Mutating an antibody Fv against a Limosilactobacillus reuteri DUF1542 protein

The target, from a DUF1542 domain-containing protein of Limosilactobacillus reuteri: DAKKADDVKTAQTNGETAINNIQVPATSATKEAAKTAIDQAAQKKNEAIDNSKLTDEEKAGLHQQVSDEVTKAKA

The starting Fv: VH: EVQLVESGGGLVKPGGSLKLSCAASGFTLSDYSMSWVRQTPEKRLEWVAMIGIVEDQKYYPDSVKGRFTISRDNAKNTLYLQMSSLRSEDTAMYYCARMDFNYTFDYWGQGTLVTVSS VL: DIQMTQSPASQSASLGESVTITCLASQTISYYLAWYQQKPGKSPQLLIYAASELADGVPSRFSGSGSGTKFSFKISSLQAEDFVSYYCQQYFRRPWTFGGGTKLEIK

Predicted structure:
Amino acid sequence: DAKKADDVKTAQTNGETAINNIQVPATSATKEAAKTAIDQAAQKKNEAIDNSKLTDEEKAGLHQQVSDEVTKAKA
Amino acid sequence: EVQLVESGGGLVKPGGSLKLSCAASGFTLSDYSMSWVRQTPEKRLEWVAMIGIVEDQKYYPDSVKGRFTISRDNAKNTLYLQMSSLRSEDTAMYYCARMDFNYTFDYWGQGTLVTVSS
Amino acid sequence: DIQMTQSPASQSASLGESVTITCLASQTISYYLAWYQQKPGKSPQLLIYAASELADGVPSRFSGSGSGTKFSFKISSLQAEDFVSYYCQQYFRRPWTFGGGTKLEIK
């Protein structure tokens, strides 16, 4: 369904934008806050993916992309 | 340090109700998806409820849907499980658990025992 | 629902030995498999996620492998504190489901 594909793309884009807007922290305490913010953005994106009507295989692929983005953002 | 402390368990007759509480400390409860997971007397682990961070969306397996309600009070940093129409198979140790973004359970409380018996 | 079949249900071993525990999923779960340790009277504790990634602070004698439907969990050089129970959990799709558990006992 075209609407369902658009919903997934929109959720994916919103999650990616939120992750990309997180600033690199200057201190150890600020680093922990940034890691928490990255995890929250990833959780929101994964919830949007889970609530879509995509197949299990499509969802698994998108969850892997979120996991890769989290790793990159925390590096 | 992250801590989760459950309370509210006890002995209840079939058909009865109980409300469990889970007091969280060391983190802001509303920042994380949270679950209740139970362990039966046979030591089997069963997930029974999840509350998400997007609009507190709630999820349940079919075995408890319509009978259990997960909720949280962010001002009190406390998670709840309202259980109704309890059955003997609901007898278990009930744990609250914090979820990471991958839906694994990274922190668990000590549990509160619910016994459903005549 | 995705059923997780964990074997063996119990296993005896001696200090310093290695053991392997298996979980089989009723359908593919990709790499979305976690392993938990549970000491008597305590709640479960996450050891491994994504089939093979050690959680923070977990000793390197613990390892996991597998993908799709078959997963293995190995403890090398068994220590006294390792003789407790272990559970796998799939997190590919709700409802999240666990294996039946493995109790590891000292010979």

The site is a helical, largely polar surface between target Asp39 and Val70. Numbering is sequential along each chain. Binder residues are marked VH or VL, and unmarked residues belong to the target. All structures and binding changes here are computed predictions rather than measurements.

Round 1. The starting design has no reliably placed complex, so its contacts are unknown. Do VH Tyr32Ile in CDR-H1 and VH Val54Ile in CDR-H2 push predicted affinity up or down?

Result: Up, and both are kept. VH Ile54 rests against Lys44, Glu47 and Ala48 and makes a backbone hydrogen bond to Glu47, while VH Ile32 only grazes Gln43. Covering the carbon stems of charged side chains may help, though neither mutation is tested alone.

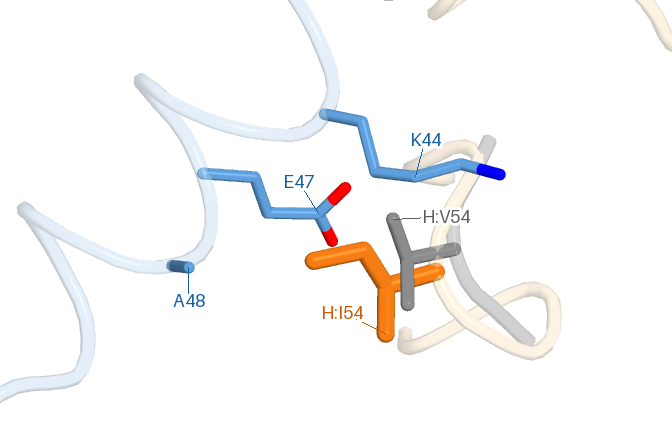
VH Val54Ile beside Lys44, Glu47 and Ala48, with the old side chain gray, the new one orange and target residues blue. Here and below, any dashes link polar atoms that lie close in one sampled model; the text goes by what most predictions agree on, which may be fewer bonds.

Round 2. VH Gly52 in CDR-H2 just brushes Glu47. Is predicted binding gained or reduced with VH Gly52Asn?

Result: Reduced, so glycine stays. The Fv no longer docks convincingly, perhaps because a side chain here crowds the loop against the helix.

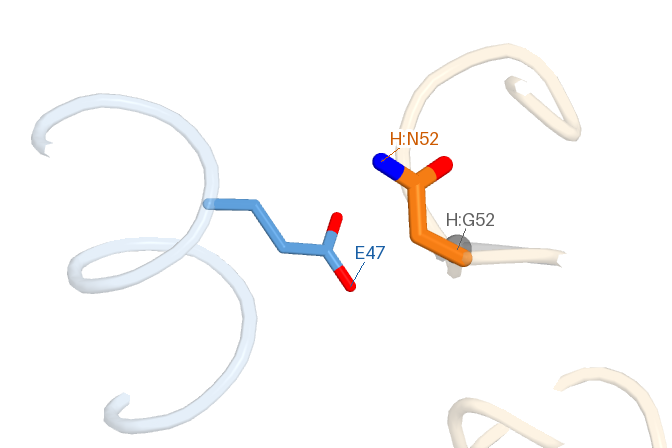
VH Gly52Asn beside Glu47.

Round 3. VH Gln57 in CDR-H2 hydrogen bonds to Asn51. True or false: with VH Gln57Asp, the Fv is predicted to bind less well than the best design so far?

Result: True, and glutamine stays. No dependable complex emerges. Aspartate is shorter, and its charge may be unwelcome near Glu47.

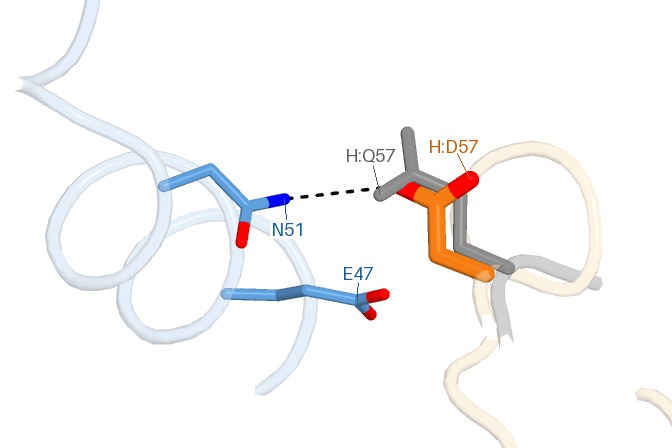
VH Gln57Asp beside Glu47 and Asn51.

Round 4. VH Tyr103 in CDR-H3 lies against Asn46 and Asp50, hydrogen bonding to Asp50 and the backbones of Asn46 and Glu47. VL Tyr32 in CDR-L1 contacts Ala60 and His63 and bonds to the Ala60 backbone. Is the variant with VH Tyr103Phe and VL Tyr32Met expected to bind more tightly?

Result: Yes, and both are carried forward. VH Phe103 meets Gln43, Asn46 and Glu47, and VL Met32 meets His63. VH Asp100 gains a backbone hydrogen bond to Gln43, and VL Tyr31 shifts its Gln64 bond to that residue's backbone. The lost tyrosine bonds may not have repaid the cost of burying polar groups.

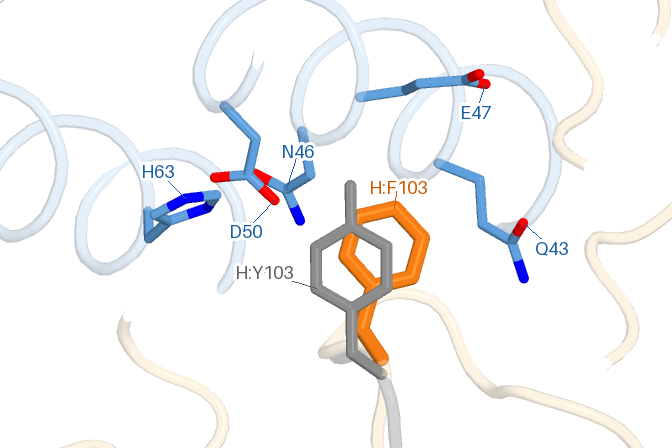
VH Tyr103Phe among Gln43, Asn46, Glu47, Asp50 and His63.

Round 5. VH Ile53 in CDR-H2 nestles against Gln40, Gln43 and Lys44, with a backbone hydrogen bond to Glu47. Would modelled binding be better or worse after VH Ile53Leu?

Result: Better, so leucine is adopted. It keeps the same partners, while VL Phe92 gains contact with Ala60 and VH Phe101 leaves Gln43. These contacts do not clearly explain the gain.

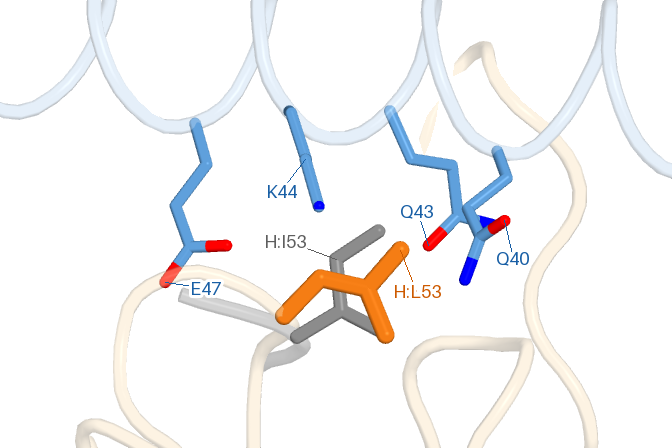
VH Ile53Leu beside Gln40, Gln43, Lys44 and Glu47.

Round 6. VH Gln57 now only skims Glu47 and Asn51. Does VH Gln57Met make the Fv stick better in the prediction?

Result: No, predicted binding stays roughly where it was, and glutamine remains. Methionine skims the same pair. Its tolerance suggests that aspartate suffers from its charge or shortness more than from a missing hydrogen bond.

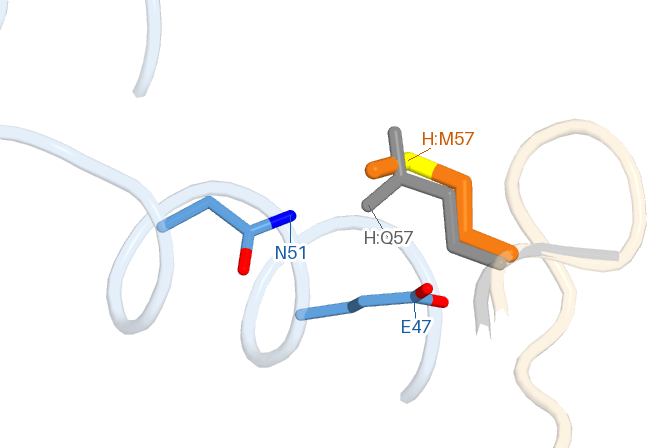
VH Gln57Met beside Glu47 and Asn51.

Round 7. VH Tyr59 in CDR-H2 leans on and hydrogen bonds to Glu47 and Asn51. VH Asp100 in CDR-H3 has its backbone bond to Gln43. Do VH Tyr59Arg and VH Asp100Asn move computed affinity up or down?

Result: Up, and both are kept. VH Arg59 bonds to Asn51, and VH Asn100 retains the backbone bond. VH Ile32 settles on Gln43, VH Gln57 bonds to Glu47 and VH Phe101 reaches Asp39, although VH Phe103 leaves Gln43 and Glu47 and VL Arg94 loses a bond to Asn51. Both mutations make the Fv more positive, which plausibly suits this acidic surface.

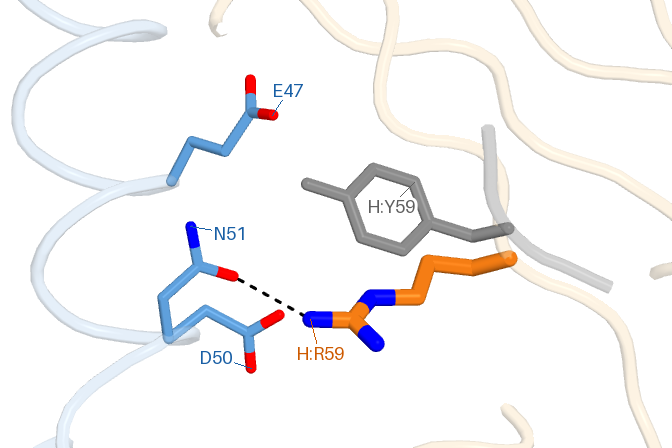
VH Tyr59Arg beside Glu47, Asp50 and Asn51.

Round 8. VH Asp31 in CDR-H1 makes a backbone hydrogen bond to Gln40. VH Phe101 in CDR-H3 spans Asp39, Ala42, Ser67 and Val70, with a backbone bond to Asn46. Is predicted binding gained or reduced with VH Asp31His and VH Phe101Leu?

Result: Reduced, and neither is kept. VH His31 touches Gln40 without the bond, VH Leu101 holds only Ser67 and the Asn46 bond, and several VH contacts with Gln43 vanish. Leucine may be too small to replace the ring.

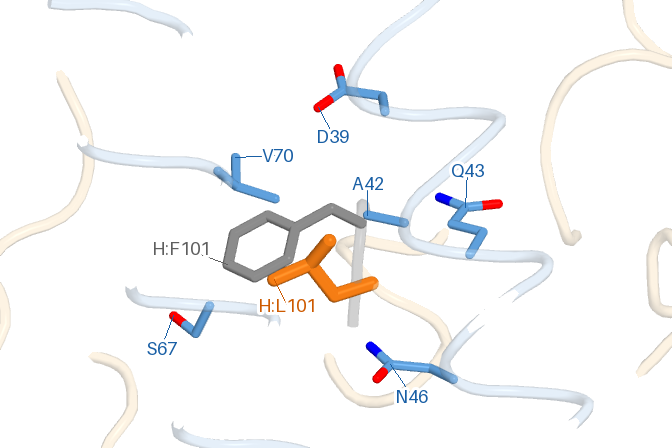
VH Phe101Leu among Asp39, Ala42, Gln43, Asn46, Ser67 and Val70.

Round 9. VL Arg94 in CDR-L3 forms a salt bridge with Asp50, and VH Asp31 bonds to Gln40. True or false: VH Asp31Asn with VL Arg94Leu lowers predicted binding?

Result: True, by a large margin, and both are dropped. The complex cannot be placed with confidence. Losing the salt bridge is a likely cause, since asparagine could still make a backbone bond.

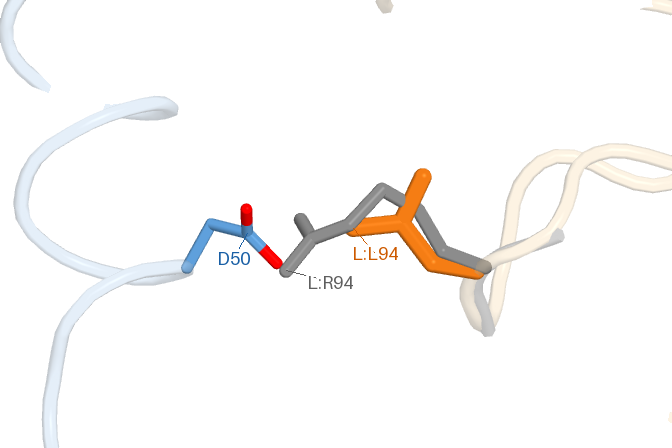
VL Arg94Leu near Asp50, overlaid on the earlier design's pose.

Round 10. VH Leu53 sits against Gln40, Gln43 and Lys44, and VL Arg94 pairs with Asp50. Is the variant with VH Leu53Asn and VL Arg94Asn predicted to bind more tightly?

Result: No, predicted binding is far weaker, and the pair is discarded. No clear binding mode remains. Asparagine offers neither a greasy surface nor a positive charge, and either loss could matter.

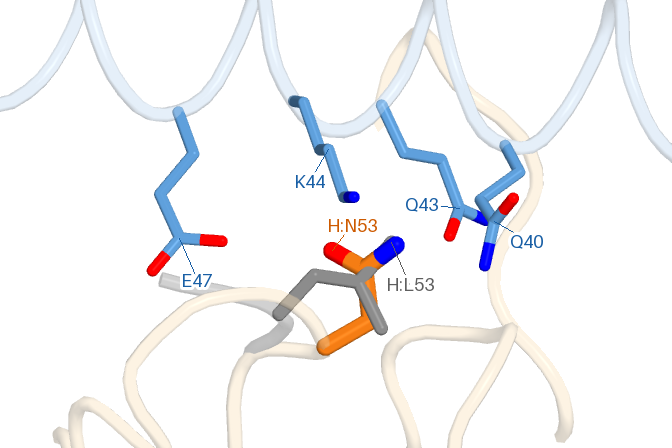
VH Leu53Asn near Gln40, Gln43, Lys44 and Glu47, overlaid on the earlier pose.

Round 11. VH Leu53 covers Gln40, Gln43 and Lys44, while VH Phe101 stretches from Asp39 and Ala42 to Ser67 and Val70. Would modelled binding be better or worse after VH Leu53Val and VH Phe101Leu?

Result: Far worse, so neither stays. Their backbone bonds survive, but VH Val53 packs against only Lys44 and VH Leu101 against only Asp39. Other VH contacts with Gln40, Gln43 and Glu47 also go. Shrinking both side chains probably leaves the interface underfilled.

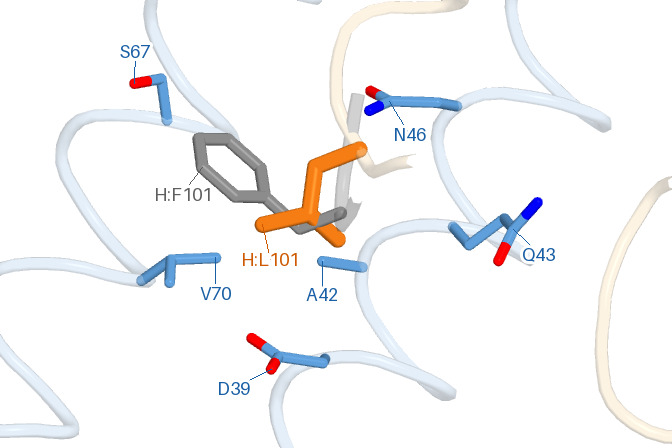
VH Phe101Leu beside Asp39, Ala42, Gln43, Asn46, Ser67 and Val70.

Round 12. VL Tyr31 in CDR-L1 lies on Ala60 and Gln64 and hydrogen bonds to their backbones. VL Arg93 in CDR-L3 forms a salt bridge with Asp56. Do VL Tyr31Phe and VL Arg93Lys improve predicted binding?

Result: No, it stays about level, and the best design so far stands. VL Phe31 contacts His63 and Gln64, and VL Lys93 preserves the salt bridge. The hydroxyl seems dispensable, and lysine appears to supply the charge adequately.

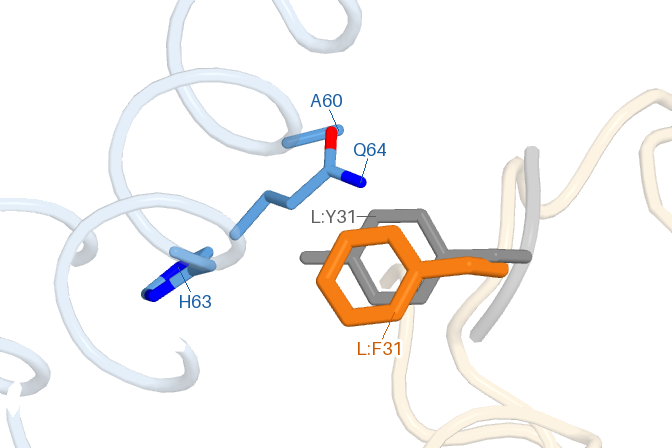
VL Tyr31Phe beside Ala60, His63 and Gln64.

Round 13. VH Leu53 rests on Gln40, Gln43 and Lys44, and VL Arg94 bridges to Asp50. Do VH Leu53Asp and VL Arg94Tyr push expected affinity up or down?

Result: Sharply down, and both are rejected. The Fv finds no trustworthy placement. Adding a negative charge and removing a positive one probably suits an acidic site poorly, as does giving up leucine's packing.

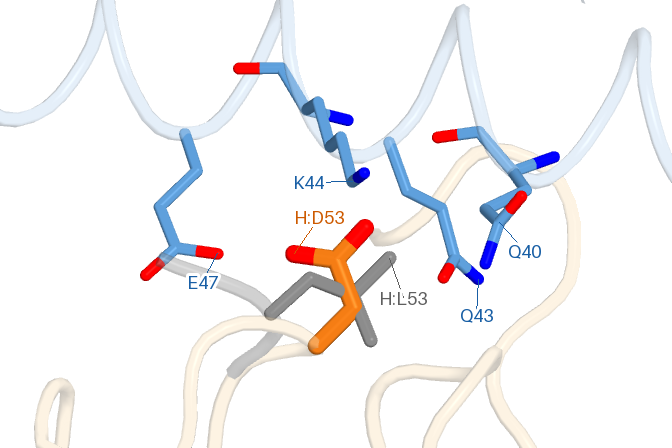
VH Leu53Asp near Gln40, Gln43, Lys44 and Glu47, overlaid on the earlier pose.

Round 14. VH Ile54 touches Glu47 and Ala48, and VH Phe101 touches Asp39, Ala42, Ser67 and Val70. Is computed binding gained or reduced with VH Ile54Val and VH Phe101Tyr?

Result: Greatly reduced, so neither is retained. VH Val54 trades Ala48 for Lys44. VH Tyr101 trades Asp39 for Gln43 and adds a hydrogen bond to Ser67, while VH Ile32 leaves Gln43. The hydroxyl may displace the ring, or valine may be too small, but the contacts hardly explain so large a drop.

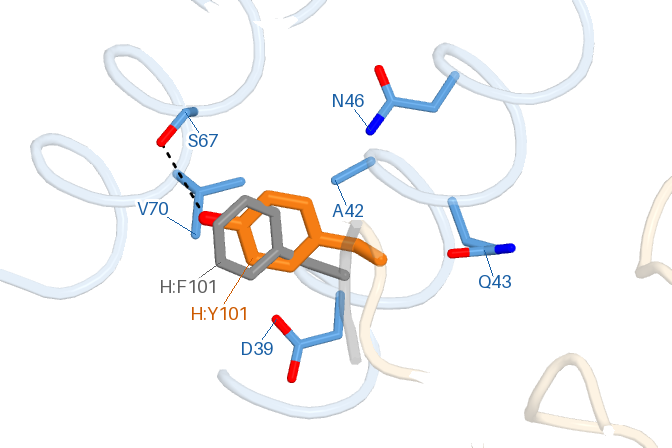
VH Phe101Tyr among Asp39, Ala42, Gln43, Asn46, Ser67 and Val70.

Round 15. VH Asn102 in CDR-H3 makes only glancing contact with Asn46. True or false: VH Asn102Leu weakens predicted binding?

Result: True, and asparagine stays. Leucine scarcely reaches Ser67, while VH Phe101 loses Asp39, VH Ile32 loses Gln43 and VH Asp31 loses its bond to Gln40. Asparagine may help by shaping the loop.

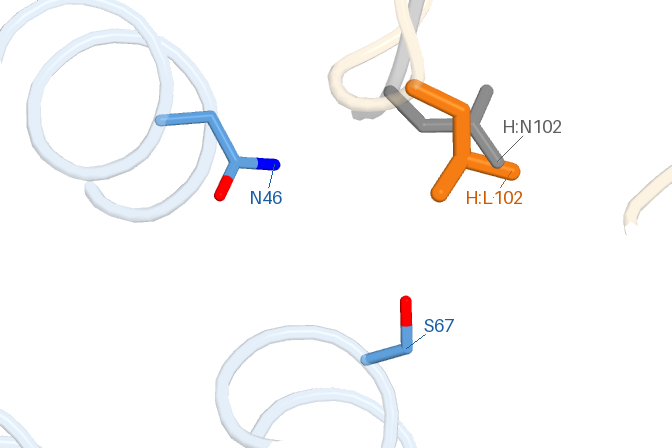
VH Asn102Leu beside Asn46 and Ser67.

Round 16. The VH Phe101 ring lies among Asp39, Ala42, Ser67 and Val70. Is the VH Phe101Asn variant expected to bind more tightly than the best design so far?

Result: No, predicted binding is much weaker, with no credible complex, and phenylalanine stays. This lone mutation isolates the position, suggesting that a small polar amide cannot replace the ring's broad nonpolar contact.

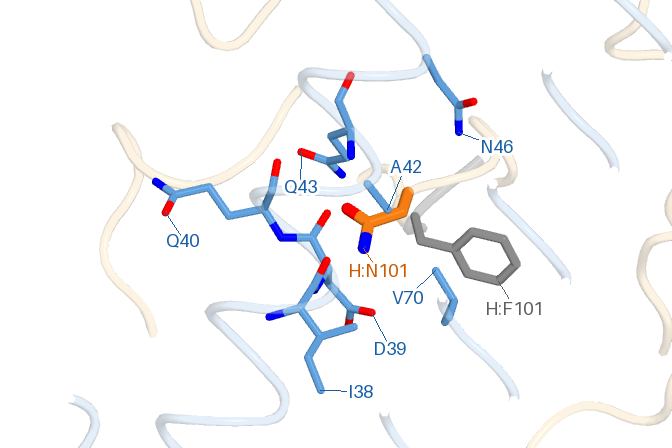
VH Phe101Asn near Asp39, Ala42, Asn46 and Val70, overlaid on the earlier pose.

Round 17. VL Arg93 and VL Arg94 form salt bridges with Asp56 and Asp50, respectively. Would modelled binding be better or worse after VL Arg93His and VL Arg94His?

Result: Worse, apparently, so the arginines remain. VL His93 hydrogen bonds to Asp56, but VL His94 has no lasting target partner. Histidine is shorter and mostly neutral, which likely explains the missing salt bridges.

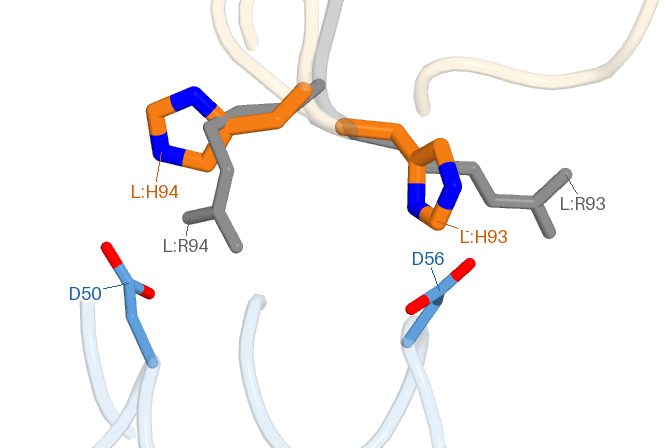
VL Arg93His and VL Arg94His beside Asp50 and Asp56.

Round 18. VH Ser33 in CDR-H1 makes backbone and side-chain hydrogen bonds to Gln43, and VH Phe101 contacts Asp39, Ala42, Ser67 and Val70. Do VH Ser33Leu and VH Phe101Gln make the Fv stick better in the prediction?

Result: No, predicted binding is far worse, and both are set aside. The docking becomes uncertain. Leucine lacks serine's hydroxyl and may crowd Gln43, though losing the ring could be enough.

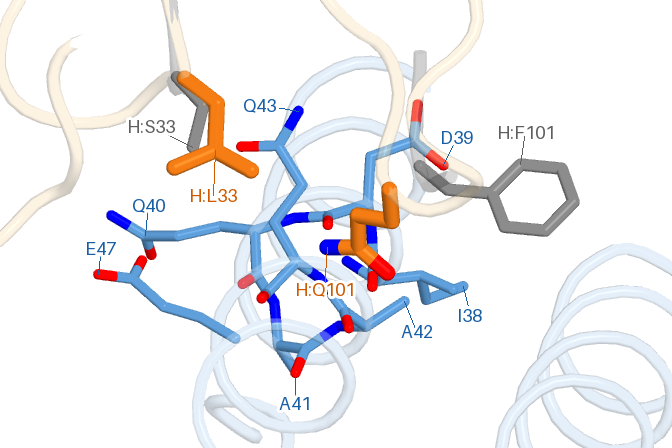
VH Phe101Gln and VH Ser33Leu near Asp39, Ala42, Gln43 and Glu47, overlaid on the earlier pose.

The best design overall comes from round 7: VH: EVQLVESGGGLVKPGGSLKLSCAASGFTLSDISMSWVRQTPEKRLEWVAMIGLIEDQKRYPDSVKGRFTISRDNAKNTLYLQMSSLRSEDTAMYYCARMNFNFTFDYWGQGTLVTVSS VL: DIQMTQSPASQSASLGESVTITCLASQTISYMLAWYQQKPGKSPQLLIYAASELADGVPSRFSGSGSGTKFSFKISSLQAEDFVSYYCQQYFRRPWTFGGGTKLEIK

It carries VH Tyr32Ile, VH Ile53Leu, VH Val54Ile, VH Tyr59Arg, VH Asp100Asn, VH Tyr103Phe and VL Tyr32Met. It is predicted to bind far better than the start, with moderate confidence in the interface.

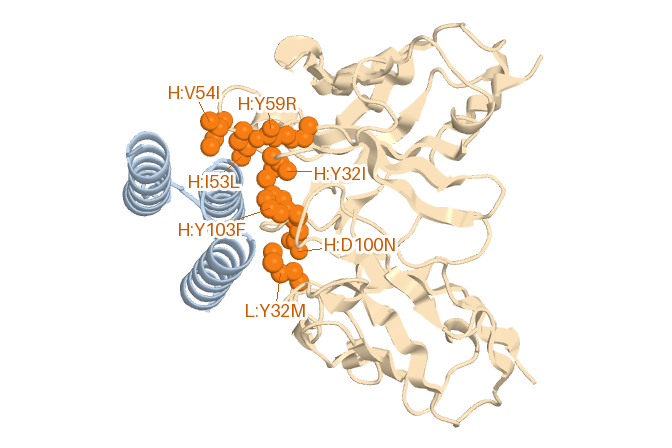
The final complex, with the target pale blue, the Fv pale orange and side chains that differ from the start as orange spheres.

Against this target, the predictions favor nonpolar packing from VH: phenylalanine at VH 101 between Ala42 and Val70, leucine at VH 53 against Gln40, Gln43 and Lys44, and, on evidence from paired mutations, isoleucine at VH 54 and phenylalanine at VH 103. They also favor long, positive side chains at VL 93 and VL 94, facing Asp56 and Asp50. Hydrogen bonds from VH Ser33 to Gln43 and from VH Gln57 and VH Arg59 to Asn51 support the modelled interface, and VH Gly52 and VH Asn102 look worth keeping despite little direct contact. The predictions disfavor smaller or more polar residues at VH 53 and VH 101, added negative charge near Glu47, and loss of the VL salt bridges.